# Editing a minibinder against a BadM/Rrf2 family regulator

The target is a BadM/Rrf2 family transcriptional regulator from Actinomycetota.

Target sequence: MRLSARVDYALRAAVELTSVGEEWLSAEKVAGAQKIPGKFCESILLQLRRGGLIESRRGPDGGHRLARPAKEISLADVIRVVDGPLVGVRGQRPEHVDYDGTAAALRDVWIALRASERKILESVTLADVAGGKLPAAVRKLAADPAAWR

Starting binder sequence: SENLTIRESQRLMRRLMRELRRLLREYEESGYRSRRIEREIRETAQEIKEVEDRFFIQYPNATEKDAEYNAVLKLFIEFLKDYYAFREEVALLQ

All structures and binding effects described here are computed predictions that would need confirming by experiment.

1. The first mutant is E52W+I77Q. Binder E52 lies against target R6 and F40, forming a salt bridge with R6, while I77 rests on target K39 and S43. The mutant's predicted binding falls below that of the reference, the best design so far, which is here the starting sequence. No reliable bound arrangement emerges. Losing a charge pair or a hydrophobic contact could each be responsible, and neither edit is kept.

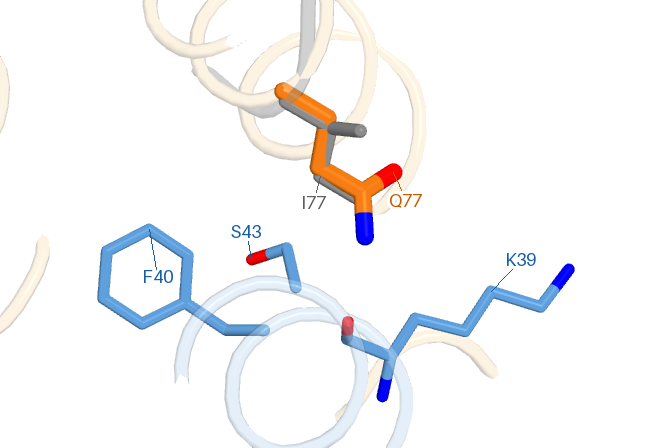
I77Q overlaid on the earlier pose, with the old side chain gray, the new one orange and target K39, F40 and S43 blue. These views use one predicted model apiece and draw its polar contacts as dashes; only those that persist from model to model count as bonds in the text.

2. K81E reverses the charge of a helix 3 residue that has no consistent contact with the target. Its computed effect on binding, judged against the reference, is an improvement. E81 forms a salt bridge with target R50, so the gain probably comes from offering that arginine an opposite charge. The edit is carried forward.

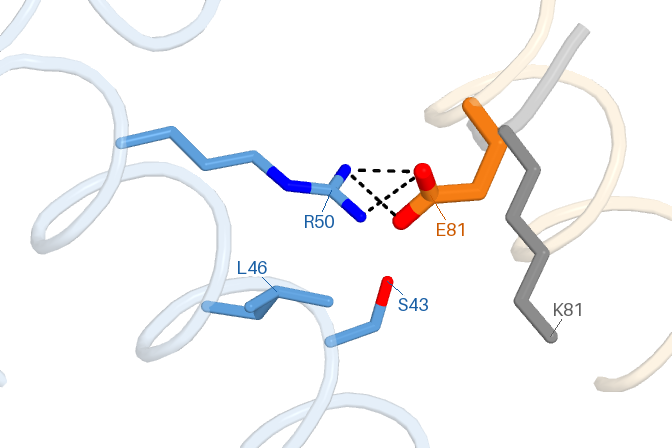
K81E with target S43, L46 and R50.

3. R35K+L73R+Y84A alters helices 2 and 3. Binder R35 grazes target H96, L73 grazes target P37, and Y84 lies against target R50. With these edits in place, the binder is predicted to fall far short of the reference, which stands. The mutant cannot be placed on the target with confidence. Removing the ring at 84 and putting a charge near a proline are both plausible causes.

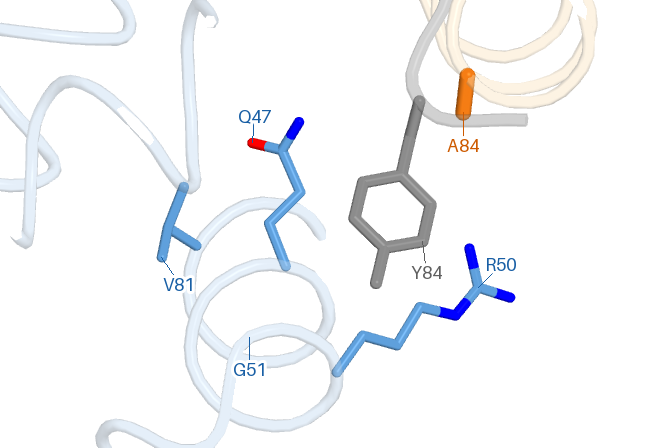
Y84A with target Q47, R50, G51 and V81.

4. D53I+R87L makes two charged residues hydrophobic. In helix 2, D53 touches target S4 and hydrogen-bonds to the backbone of target A5. In helix 3, R87 bonds to the target backbone at R80, V81 and V82 and rests on target D83 and G84. Against the reference, the pair is predicted to leave a much poorer binder and is dropped. No convincing complex forms, perhaps because neither new side chain can make hydrogen bonds.

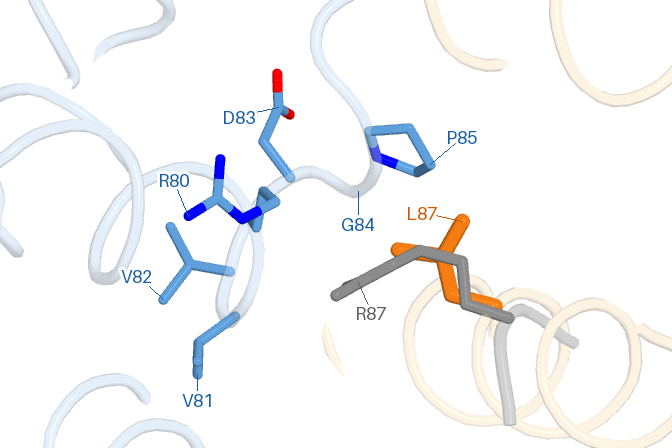
R87L with target R80 through P85.

5. E43V replaces a helix 2 glutamate that only brushes target Q92. This mutant's predicted binding parallels that of the reference, which is retained. V43 makes no lasting target contact, suggesting that the position contributes little to the interface.

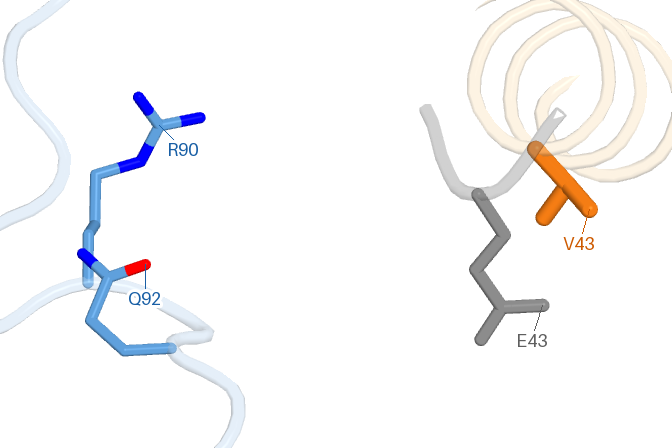
E43V with target R90 and Q92.

6. E64F+I77Q changes a loop and helix 3. Binder E64 sits against target P37 and G38 and hydrogen-bonds to the target backbone at G38 and K39, while I77 contacts target K39, F40 and S43. The modelled effect, judged against the reference, is a large reduction in binding, and both edits are discarded. The bound position becomes uncertain. Phenylalanine cannot replace the glutamate's hydrogen bonds, although I77Q, shared with mutant 1, may also contribute.

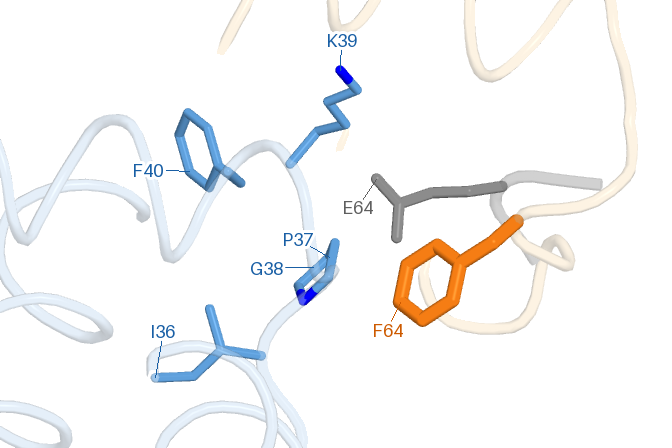
E64F with target I36 through F40.

7. F76I+Y83K removes two aromatic rings from helix 3, where F76 leans on target F40 and Y83 lightly touches target D83. With both in place, the binder is expected to underperform the reference by a wide margin, so neither is kept. Lysine might seem suited to a neighbouring aspartate, but there is no dependable complex to show such a pairing. Lost aromatic packing is one possible explanation.

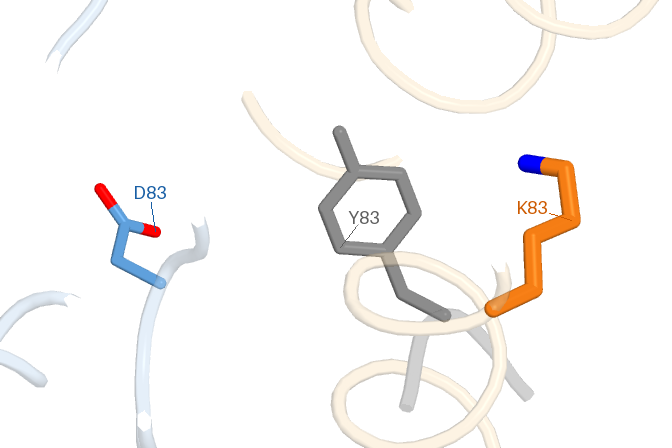
Y83K overlaid on the earlier pose, with target D83.

8. E64D+R87E shortens the loop residue that bonds to target G38 and K39, and reverses the charge of the residue that bonds to target R80 through V82. Against the reference, the result is a poorer predicted binder, which is set aside. D64 keeps target P37 and the bond to G38 but loses K39, while E87 merely grazes target P85. The binder shifts, with its Y83 meeting target V89 and its F76, I77 and L80 leaving target F40. Aspartate probably lacks reach, and glutamate cannot donate hydrogen bonds to backbone carbonyls.

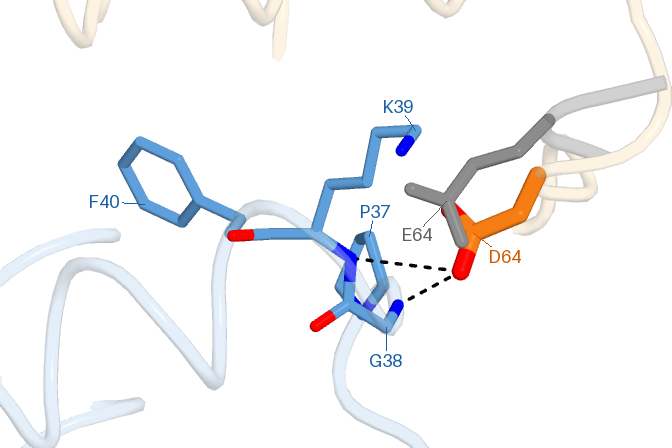
E64D with target P37, G38, K39 and F40.

9. F56M+Y84Q exchanges rings for flexible side chains. F56, in helix 2, nestles among target A5, Y9 and F40, and Y84 rests on target R50. The mutant underperforms the reference in predicted binding and is not retained. Q84 still meets target R50, but M56 reaches only target P37 and F40. Binder L80 gains target S43, whereas K49 loses its salt bridge to target D83, and F76 and I77 lose target F40. Methionine may fill the space less well than a flat ring, though the edits are not separated.

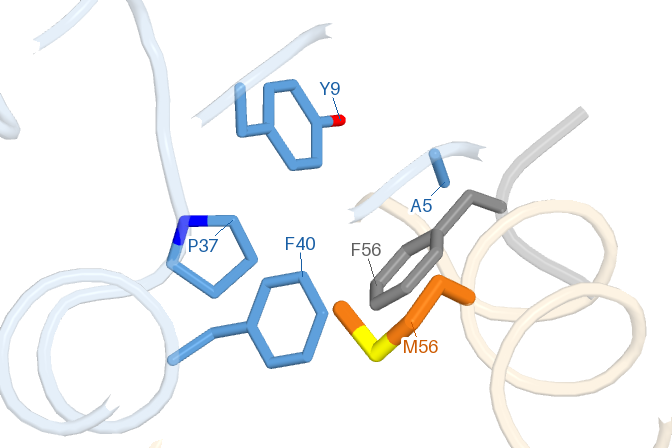
F56M with target A5, Y9, P37 and F40.

10. Y27W+Q46E alters residues in helices 1 and 2, neither in regular contact with the target. The predicted effect on binding, relative to the reference, is an improvement, and both edits are carried forward. W27 stays out of the interface, and E46 just reaches target R90. Charge attraction may help, but so faint a contact does not fully explain the gain.

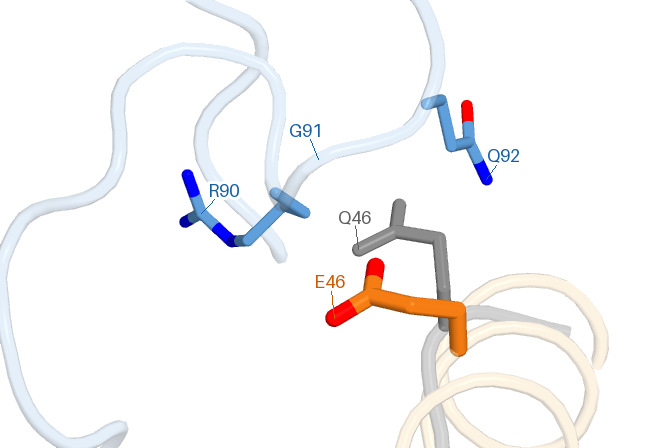
Q46E with target R90, G91 and Q92.

11. D53L+F79D replaces the aspartate that bonds to target A5 and a helix 3 ring that lies against target R6. With these edits in place, the binder is computed to trail the reference badly, and both are dropped. It finds no well-defined position on the target. As in mutant 4, a hydrophobic residue at 53 may forfeit a hydrogen bond, while aspartate at 79 offers far less packing surface.

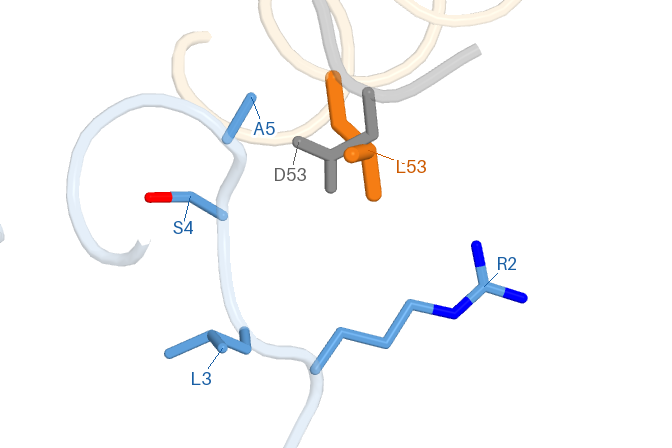
D53L with target R2, L3, S4 and A5.

12. Y84D puts an acid in place of the ring beside target R50. Against the reference, it is predicted to leave a poorer binder and is rejected. D84 hydrogen-bonds to target Q47 without pairing with R50. Binder F76 gains a backbone hydrogen bond to target R6, but L73, I77 and F79 lose their packing against target P37, F40 and R6, respectively. This single edit suggests that position 84 needs a broad surface more than a complementary charge.

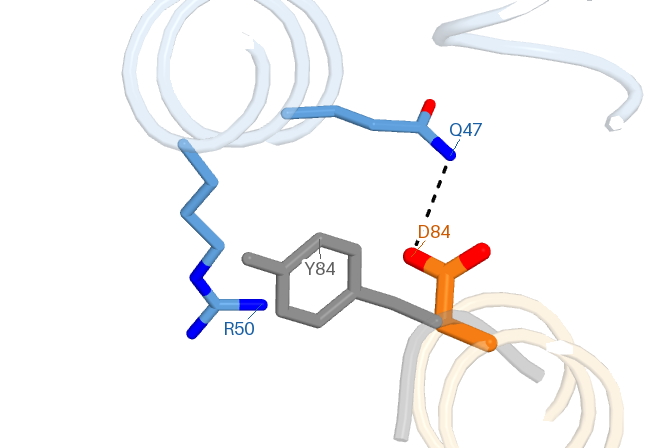
Y84D with target Q47 and R50.

13. F56D+F79Y changes the ring now surrounded by target A5, Y9, P37 and F40, and adds a hydroxyl to the one on target R6. The mutant's modelled binding is far below that of the reference, which stays. No trustworthy complex is obtained. Burying a charge in a nonpolar patch is the likelier cause, although F79Y is not tested alone.

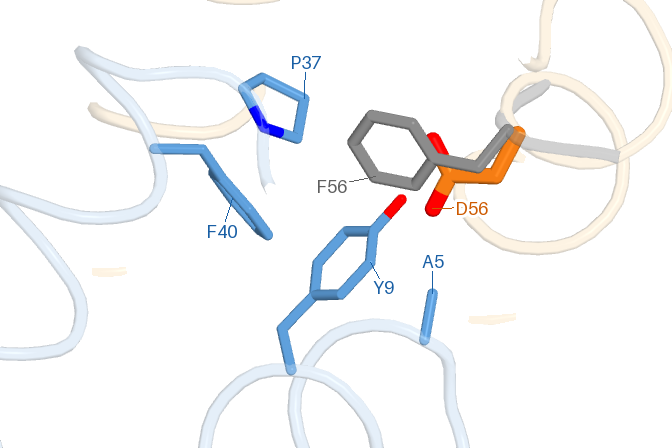
F56D overlaid on the earlier pose, with target A5, Y9, P37 and F40.

14. L20F+D53S enlarges a helix 1 residue with no stable target contact and shrinks the residue beside target S4 and A5. The computed effect on binding, judged against the reference, is an improvement, and both edits are kept. S53 preserves the backbone hydrogen bond to target A5 without packing against S4, and binder E52 gains contact with target F40. F20 remains outside the interface. A small polar group may suit position 53, unlike isoleucine or leucine, but L20F could share the credit.

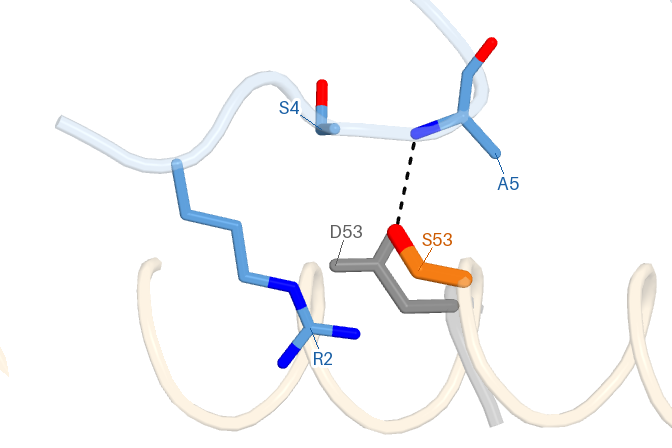
D53S with target R2, S4 and A5.

15. F56I+F76I replaces two rings that both touch target F40. With the isoleucines in place, the binder is predicted to underperform the reference greatly, so neither is adopted. I56 keeps target A5, Y9 and F40 but loses P37, and I76 only skims target R6 and F40. Binder E50 loses a salt bridge to target R2, I77 leaves target K39, and L73 moves from target P37 to K39. New contacts from K49 to the target D83 backbone and from L80 to target Q47 apparently do not compensate. Beta-branched side chains may fit poorly here.

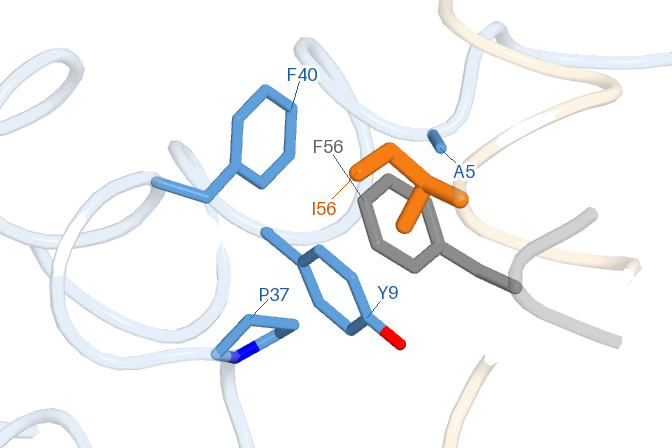
F56I with target A5, Y9, P37 and F40.

16. F76L+Y83W+Y84W changes three helix 3 rings. F76 rests on target F40, Y83 brushes target R6 and D83, and Y84 lies against target Q47 and R50. Against the reference, the edits are predicted to yield a better binder, and all are kept. W84 extends its packing to target V81, W83 hydrogen-bonds to the backbone of target D83, and L76 only grazes target F40. In helix 2, R39 and R42 gain contacts with target Q92, and E46 settles against target R90. The larger rings probably outweigh the lighter contact at 76, though no edit is isolated.

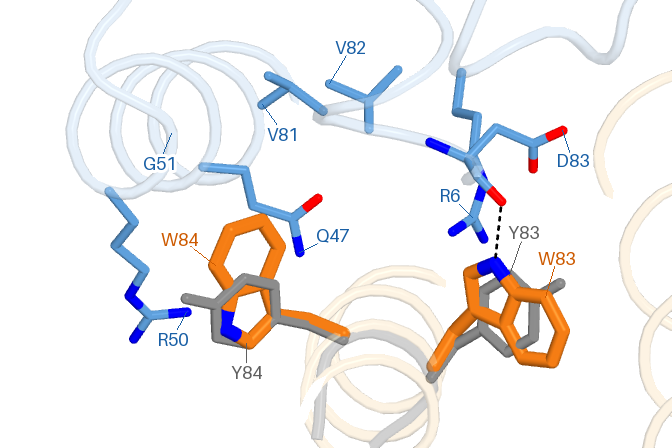
Y83W+Y84W with target R6, Q47, R50, G51, V81, V82 and D83.

Mutant 16 is the best design overall and is predicted to bind far better than the start. It carries L20F+Y27W+Q46E+D53S+F76L+K81E+Y83W+Y84W.

Final binder sequence: SENLTIRESQRLMRRLMREFRRLLREWEESGYRSRRIEREIRETAEEIKEVESRFFIQYPNATEKDAEYNAVLKLLIEFLEDWWAFREEVALLQ

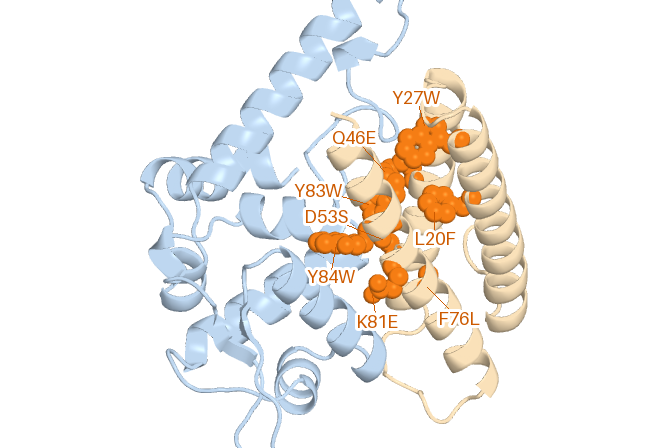
The final complex, with the target pale blue, the binder pale orange and side chains that differ from the start as orange spheres.

The predictions favor a binder that covers the target's A5, Y9, P37 and F40 patch with phenylalanine at 56. Hydrophobic residues at binder 73, 77, 79 and 80 continue the packing across target F40, S43, R6 and Q47, and a large aromatic at 84 covers target R50 and V81. Binder K49, E52 and E81 supply opposite charges for target D83, R6 and R50, respectively, with K81E the only gain traced to a single edit. The target backbone is best engaged by a small polar residue at 53, glutamate at 64, tryptophan at 83 and arginine at 87.

The predictions disfavor aspartate at binder 84. On the less certain evidence of combined edits, they also disfavor losing the rings at 56 and 79, hydrophobic residues at 53, 64 or 87, isoleucine at 76, glutamine at 77 and an acid at 87.